The target is a phage head closure protein from an unclassified Phyllobacterium; the sequence shown may be only one domain of it.

Target sequence: MAAAIVDPGSLRHELVLENYAAIGDATGAIELRWTPVARFWGLVEPLATAVRLLGQSELSEATHRVTLRMRRGIVRGMRLRRRGRIYEILSVQELDETGRHLVCQLREETA

Starting nanobody, the first incumbent, numbered sequentially along the chain: DVQLVESGGGLVQPGGSLRLSCAASESIANFNLLAWYRQGPGEQRELVAVILIPPNEAYADSVKGRFTISRDNAKNMVYLLMSNLRPEDTAVYYCNRLSRRPWGQGTQVTVSS

Predicted structure:
């Protein structure tokens, strides 16, 4: 399948990976704040039809996917920022058995 | 939906200890964050402990040094070890993935002489 071959030049969307950081506030409560943890290039593509995964609330509806070179440290519940758009990471999988790329299913969080 | 079932609550005396457990219906190994909340009578739900990936933990000042959050990915469990309990710790305790719906039933902790 030609889809398993990734053109390096096609990974041209600059993405900021964010995770929560826990910060104490003045009242002694926990404040959770999104914090940049990495930047990388990838290709964000809209899905033609939202993907519904039975039995998984976080994966009930994906709107996009991203392809990127293999890296560690990306897990469910983190998010990607691209300029003004925000995408929750619903799943993280290797593209194929070569291990060179990851594909993540995403849900865009705009209203 | 991920279902989270809390247990381990009960009546304890001040200064006592209790370990709360949270069983998840799905693997928790790849979630970026798991948390314990509590809600006292007539109060809003508050975040008391959080555990992140990569491993990092944070606590509300009111419980820091007395509560310990942990996870056991092999058993698919999240725990809250509570020690030196005080009456103000009386609440229903919930575990969740950061205010995700639905909330579980919670588990009641009552600290009273």
């Amino acid at each position: 399948m030609a889809a398993a071959i990734v053109d390096p030049g096609s990974l041209r969307h600059e993405l900021v990976l964010e995770n929560y950081a826990a910060i104490g506030d003045a009242t002694g409560a926990i404040e959770l704040r999104w914090t940049p943890v990495a930047r990388f290039w990838g290709l964000v593509e809209p899905l033609a039809t939202a993907v519904r995964l039975l039995g998984q609330s976080e994966l009930s509806e994906a709107t996009h996917r991203v392809t990127l070179r293999m890296r560690r440290g990306i897990v469910r519940g983190m998010r990607l920022r691209r300029r003004g758009r925000i995408y929750e990471i619903l799943s993280v999988q290797e593209l194929d058995e070569t291990g060179r790329h990851l594909v993540c299913q995403l849900r865009e969080e705009t209203a | 939906d991920v279902q989270l079932v809390e247990s381990g609550g009960g009546l304890v005396q001040p200064g006592g200890s209790l370990r709360l457990s949270c069983a998840a219906s799905e693997s928790i190994a790849n979630f970026n964050l798991l948390a314990w909340y509590r809600q006292g009578p007539g109060e809003q739900r508050e975040l008391v402990a959080v555990i992140l990936i990569p491993p990092n933990e944070a606590y509300a000042d009111s419980v820091k040094g007395r509560f310990t959050i942990s996870r056991d990915n092999a058993k698919n469990m999240v725990y809250l070890l509570m020690s030196n309990l005080r009456p103000e710790d009386t609440a229903v305790y919930y575990c969740n993935r950061l205010s995700r719906r639905p909330w579980g039933q919670g588990t009641q902790v009552t600290v009273s002489s």

Every structure, contact and binding effect described here is a computational prediction; nothing was measured in the laboratory.

The first round tries p.Pro54Asn in CDR2 of the binder. Pro54 makes only slight contact with the target's Asn19. The mutant is predicted to bind about as tightly as the incumbent, which stays in place. Asn54 touches Asn19 just as lightly, and the neighboring binder residue Ile53 loses a backbone hydrogen bond to that same Asn19. A small polar side chain probably finds too little to work with at this spot.

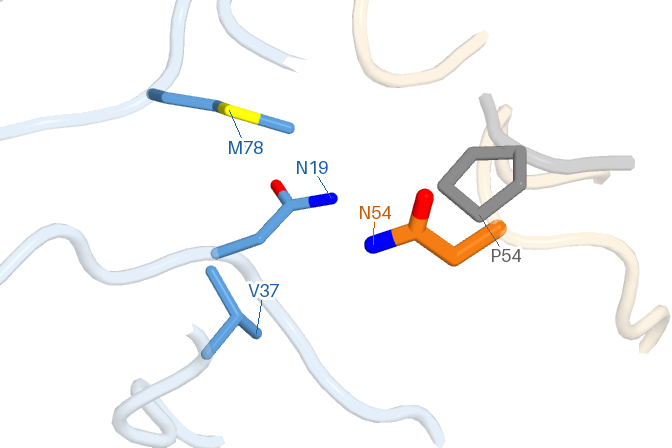
Close-up of p.Pro54Asn, with the old side chain in gray, the new one in orange and the target's Asn19, Val37 and Met78 in blue. Only one of the repeated predictions is pictured each time, with dashes for its possible hydrogen bonds; the text goes by what most predictions agree on, which may be fewer bonds.

The next round changes p.Leu34Ile in CDR1. Leu34 has no steady contact with the target, and the mutation swaps one greasy side chain for another of the same size but a different shape. The predicted binding is tighter, so Ile34 joins the incumbent. Ile34 makes no steady target contact either, and next to it the binder's Leu33 stops packing against the target's Leu32. The contacts therefore don't explain the gain.

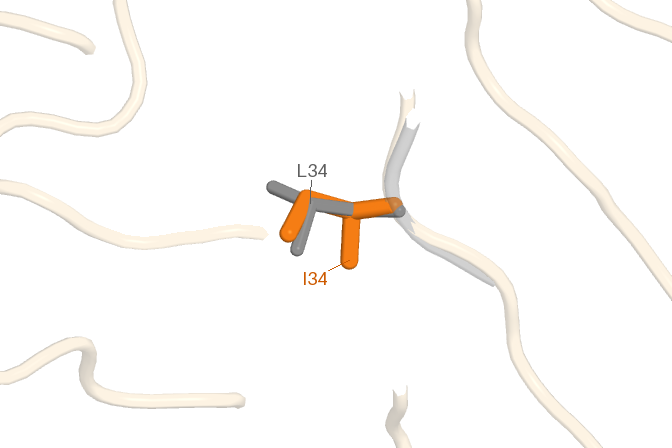
Close-up of p.Leu34Ile, where no target residue is close enough to be drawn.

Two mutations arrive together in the following round: p.Leu52Phe + p.Leu98Gly. In CDR2, Leu52 only grazes the target's Tyr20 and Ala22; in CDR3, Leu98 packs against Tyr20 and Leu32. The pair is predicted to bind more tightly and becomes the incumbent. Phe52 now packs on Tyr20, Ala21 and Ala22, while Gly98 keeps only a light touch on Tyr20 and Leu32. Elsewhere on the binder, Leu33 packs on Leu32 again, Leu47 reaches Glu31, and Asp1 gains a backbone hydrogen bond to Glu58, though Ile53 loses its backbone bond to Asn19. The broader aromatic surface at 52 may help, but the pair can't be separated.

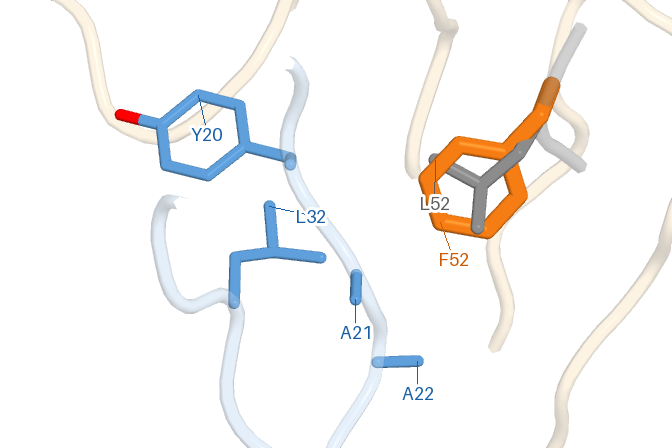
Close-up of p.Leu52Phe, with the target's Tyr20, Ala21, Ala22 and Leu32.

Attention moves to CDR1 with p.Asn32Gly. The binder's Asn32 is busy: it hydrogen-bonds to the target's Asn19, its side chain bonds to the backbone of Gly77, its backbone pairs with that of Arg76, and it packs on Gly77 and Met78. The mutant is predicted to bind far more weakly, and the incumbent stands. Gly32 merely brushes Val75 and Arg76, and the adjacent Phe31 no longer packs on Arg76. The likely reason is simple: glycine has no side chain with which to make those hydrogen bonds.

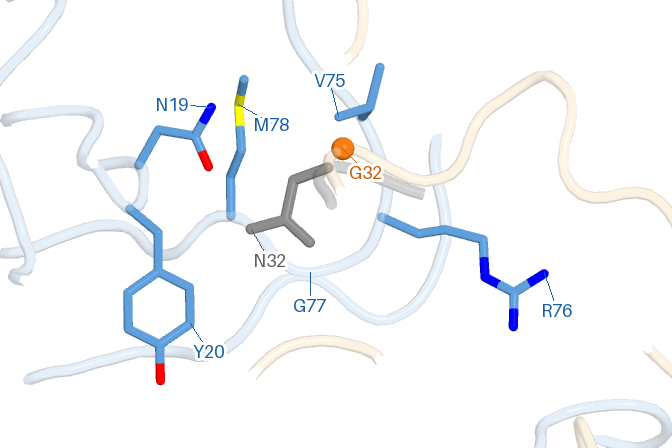
Close-up of p.Asn32Gly, with the target's Asn19, Tyr20, Val75, Arg76, Gly77 and Met78.

Position 32 returns in p.Asn32Tyr + p.Arg97Gly. Asn32 has the contacts just described; Arg97, in CDR3, lies close to the target's Arg76, a residue of like charge. Together these mutations give much weaker predicted binding, and the incumbent is kept. Tyr32 packs on Asn19 and Met78 but makes none of the old hydrogen bonds, and Gly97 has no steady target contact. The binder also loses the backbone pairing of Asn30 with Arg76, the packing of Phe31 on Arg76 and the backbone bond from Asp1 to Glu58. Tyrosine's bulk may disturb this stretch, but the share owed to Arg97 is unknown.

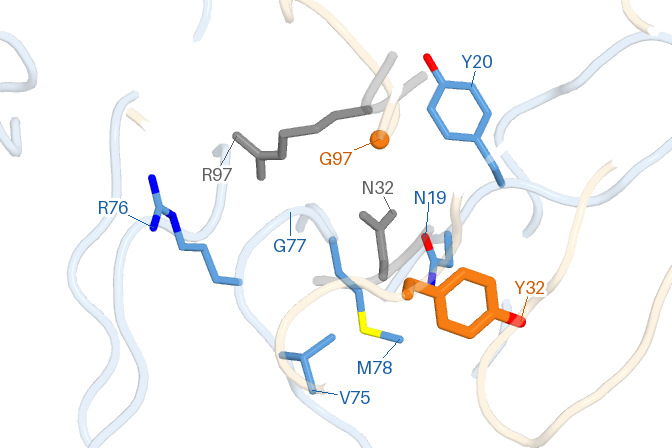
Close-up of p.Asn32Tyr + p.Arg97Gly, with the target's Asn19, Tyr20, Val75, Arg76, Gly77 and Met78.

In CDR3, p.Gly98Pro replaces a residue that only skims the target's Tyr20 and Leu32. No real change in binding is predicted, so Gly98 stays. Pro98 does pack on both Tyr20 and Leu32, while Asp1 at the binder's start loses its backbone bond to Glu58. Extra nonpolar contact here seems to be worth little.

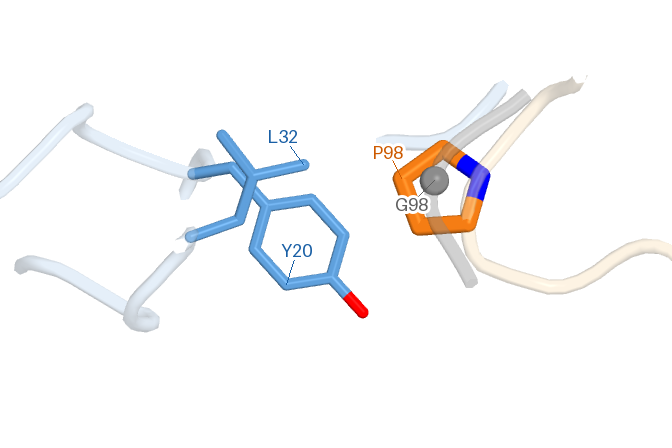
Close-up of p.Gly98Pro, with the target's Tyr20 and Leu32.

Another pair follows: p.Phe52Trp + p.Arg100Ala. Phe52 packs on the target's Tyr20, Ala21 and Ala22. Arg100, in CDR3, forms a salt bridge with the target's Glu88, although the like-charged Arg107 is also near. The double mutant is predicted to bind far more weakly than the incumbent, which remains. Trp52 packs on Ala22 alone, and Ala100 touches nothing steadily. New packing of the binder's Asn32 and Ile53 on Val75 does not make up for this. Alanine carries no charge to pair with Glu88, a plausible cause, but the tryptophan may share the blame.

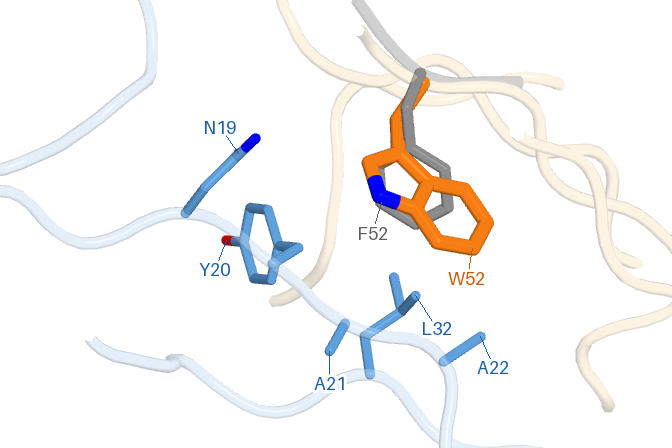
Close-up of p.Phe52Trp, with the target's Asn19, Tyr20, Ala21, Ala22 and Leu32.

The mutation p.Ile53Arg puts a long, positively charged side chain in CDR2, where Ile53 lightly touches the target's Asn19, Val75 and Met78. Predicted binding is about the same, and the incumbent holds. Arg53 packs on Val75, while Asp1 loses its contacts with Glu58. The new charge finds no acidic partner in the model, which may be why it brings no benefit.

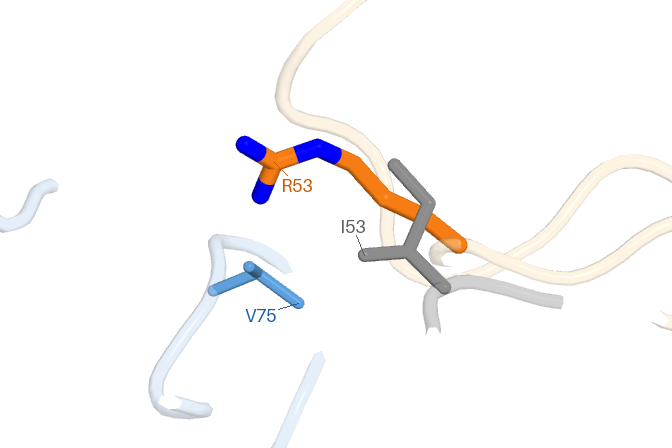
Close-up of p.Ile53Arg, with the target's Val75.

The next round combines p.Phe52Leu + p.Tyr59Leu, both in CDR2. Phe52 packs on Tyr20, Ala21 and Ala22 of the target; Tyr59 just reaches Ile30. The outcome is level with the incumbent in predicted binding, and nothing is carried forward. Leu52 packs only on Tyr20, and Leu59 touches Ile30 as lightly as before. Ile53 regains its backbone bond to Asn19, whereas Asp1 loses the one to Glu58. Leucine, also nonpolar, may be an adequate stand-in at 52, though the second mutation could be masking a cost.

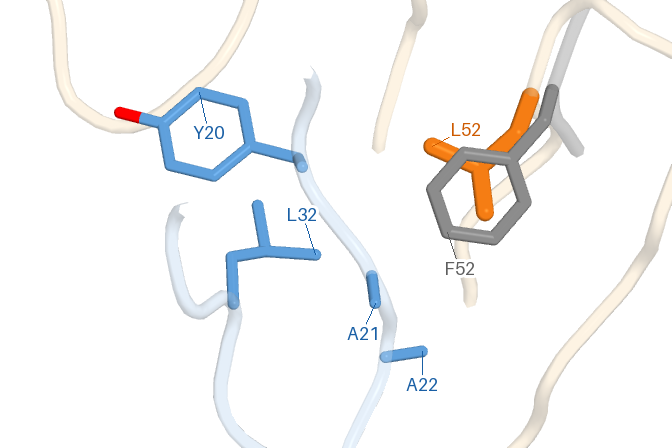
Close-up of p.Phe52Leu, with the target's Tyr20, Ala21, Ala22 and Leu32.

Side by side in CDR1 come p.Phe31Asp + p.Asn32Tyr. Phe31 packs on the target's Arg76, and Asn32 holds its hydrogen bonds to Asn19, Arg76 and Gly77. This pair is predicted to bind more weakly, so the incumbent survives. Yet the model shows many new contacts: Asp31 forms a salt bridge with Arg76, and Tyr32 bonds to Asn19 and to the backbone of Tyr20, keeps its backbone pairing with Arg76, and packs on Asn19, Tyr20, Val75 and Met78. Missing are the bond to Gly77 and the packing of Phe52 on Tyr20. An added salt bridge evidently doesn't guarantee a net gain, and the contacts alone don't settle why.

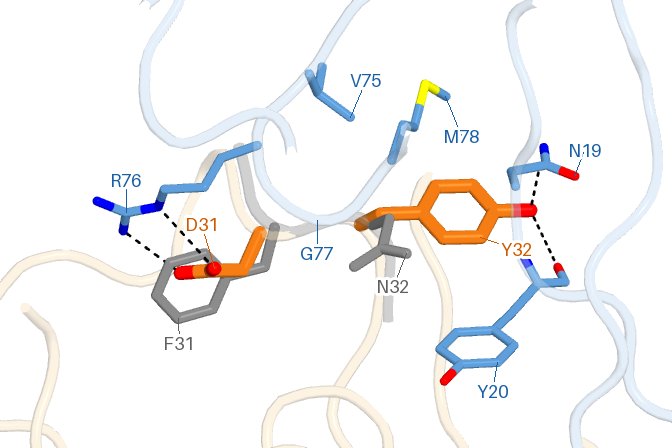
Close-up of p.Phe31Asp + p.Asn32Tyr, with the target's Asn19, Tyr20, Val75, Arg76, Gly77 and Met78.

A cleaner test of position 32 is p.Asn32Val, which swaps the hydrogen-bonding Asn32 for a nonpolar side chain of similar size. Binding is predicted to become far weaker, and Asn32 is retained. Val32 still packs on the target's Gly77 and Met78, but all the hydrogen bonds of residue 32 vanish, as does the backbone pairing of Asn30 with Arg76. Since the packing survives, the lost polarity is the likelier culprit.

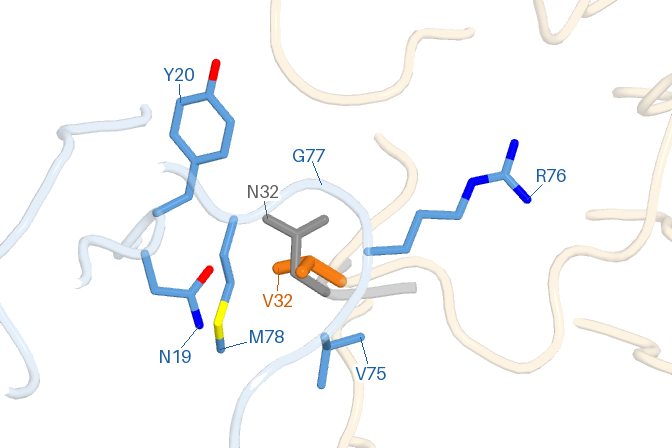
Close-up of p.Asn32Val, with the target's Asn19, Tyr20, Val75, Arg76, Gly77 and Met78.

In CDR2, p.Val50Ile enlarges a nonpolar residue that packs on the target's Leu32. The mutant and the incumbent are predicted to bind about equally, so Val50 stays. Ile50 spreads its packing over Ala22, Ile30 and Leu32. Valine may already fill this greasy patch well enough.

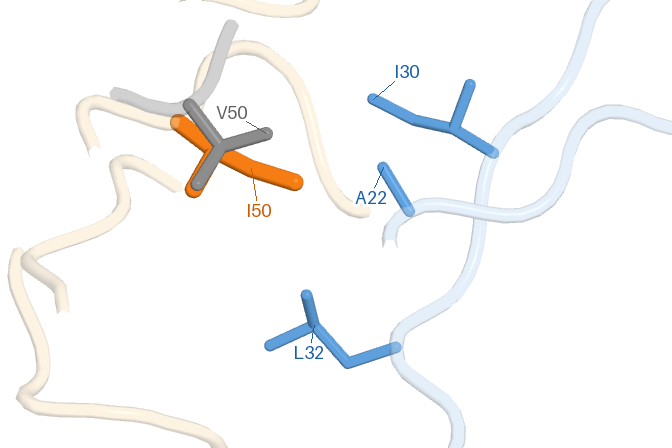
Close-up of p.Val50Ile, with the target's Ala22, Ile30 and Leu32.

The same position is paired with CDR3 in p.Val50Asn + p.Arg100Tyr. Val50 packs on Leu32, and Arg100 holds its salt bridge with the target's Glu88. Much weaker binding is predicted, and the incumbent is unchanged. Asn50 only grazes Ala22, Ile30 and Leu32, and Tyr100 only grazes Glu88. A polar group facing nonpolar residues and a lost charge pair could each contribute; this round can't apportion the damage.

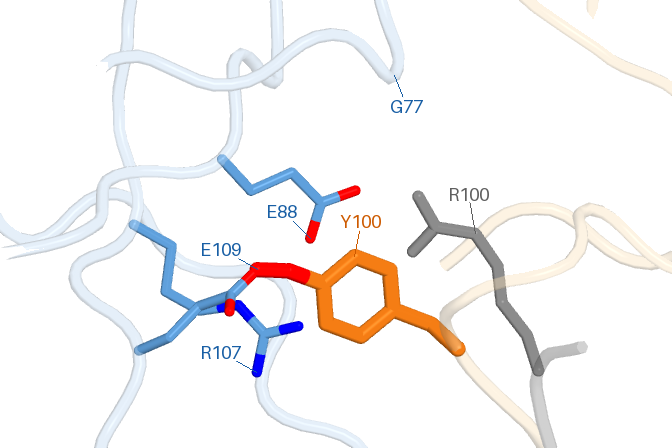
Close-up of p.Arg100Tyr, with the target's Gly77, Glu88, Arg107 and Glu109.

Arg97 is tested alone with p.Arg97Ser. In the incumbent its only close neighbor on the target is the like-charged Arg76. The mutant is predicted to bind more weakly and is not adopted. Ser97 has no steady target contact, and Asp1 loses its contacts with Glu58. Relief from like charge clearly isn't the whole story, and the contacts don't supply the rest.

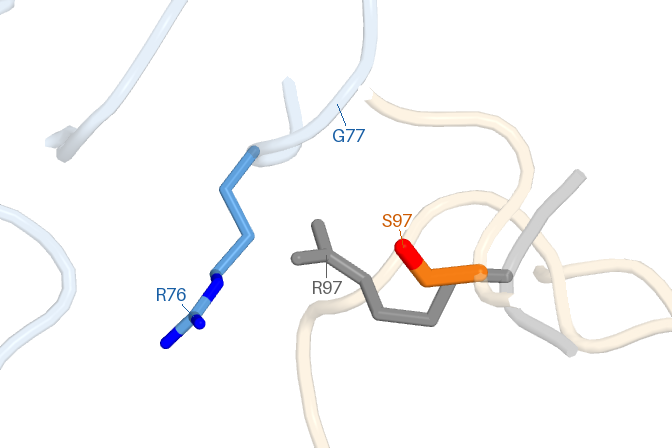
Close-up of p.Arg97Ser, with the target's Arg76 and Gly77.

Back in CDR1, p.Phe31Leu trades an aromatic side chain for a smaller nonpolar one. Phe31 packs on the target's Arg76. The change is predicted to bind more tightly, and Leu31 enters the incumbent. Leu31 packs on Arg76 just as Phe31 does, while Asp1 loses its backbone bond to Glu58. Nothing in these contacts accounts for the improvement.

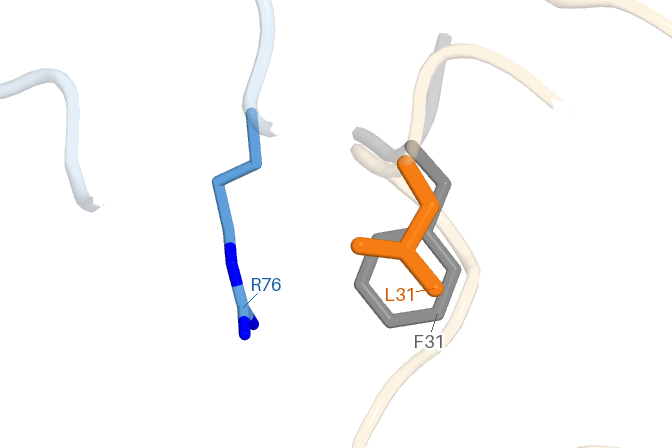
Close-up of p.Phe31Leu, with the target's Arg76.

Position 54 comes up again with p.Pro54Asp. In the current incumbent, Pro54 has no steady target contact. Predicted binding stays about the same, and the mutation is not kept. Asp54 has no steady contact either, so its negative charge appears to have nothing to act on.

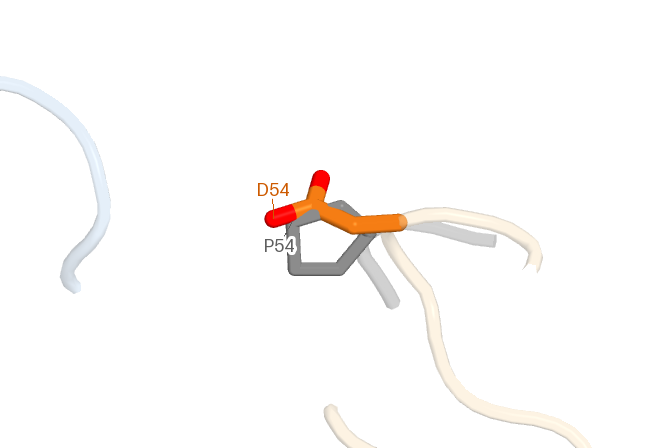
Close-up of p.Pro54Asp, where no target residue is close enough to be drawn.

The overall best is thus the incumbent carrying p.Phe31Leu, p.Leu34Ile, p.Leu52Phe and p.Leu98Gly, which is predicted to bind far more tightly than the starting nanobody.

Best design: DVQLVESGGGLVQPGGSLRLSCAASESIANLNLIAWYRQGPGEQRELVAVIFIPPNEAYADSVKGRFTISRDNAKNMVYLLMSNLRPEDTAVYYCNRGSRRPWGQGTQVTVSS

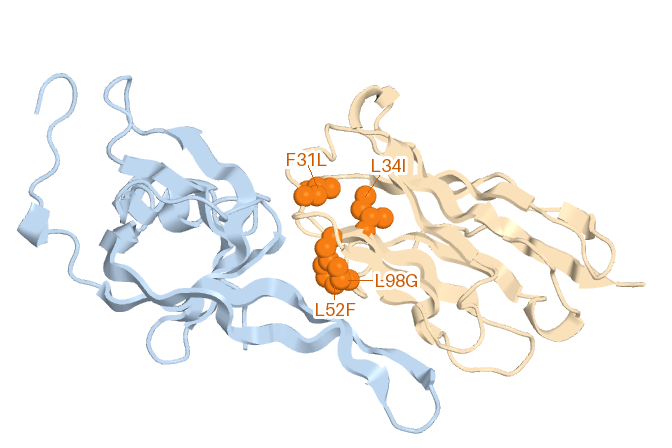
The whole final complex, with the target in pale blue, the binder in pale orange and the side chains that differ from the start as orange spheres.

What the predictions favor for this target is a polar anchor beside a greasy patch, flanked by positive charge. The anchor is the binder's Asn32, facing Asn19, Arg76 and Gly77: glycine and valine each cost a great deal there, and tyrosine did poorly in both pairs that included it. At 31, a nonpolar side chain against Arg76 suits, with leucine ahead of phenylalanine; aspartate appeared only in a losing pair.

Around Tyr20, Ala22, Ile30 and Leu32, the binder wants nonpolar side chains at 33, 47, 50 and 52, although 33 and 47 were never varied. Valine and isoleucine serve equally at 50, while asparagine there is suspect. Phenylalanine or leucine seems acceptable at 52; tryptophan is doubtful. Position 98 tolerates glycine or proline.

In CDR3, keep Arg100 opposite Glu88: both replacements fared badly, though each came with a second mutation. Keep Arg97 too, since serine alone weakens predicted binding; in the final model it also forms a salt bridge with Glu88. Positions 53 and 54 offer little return from the changes tried. Above all, avoid giving up Asn32's hydrogen bonds for packing alone, and don't assume that a model with more contacts will also be predicted to bind more tightly.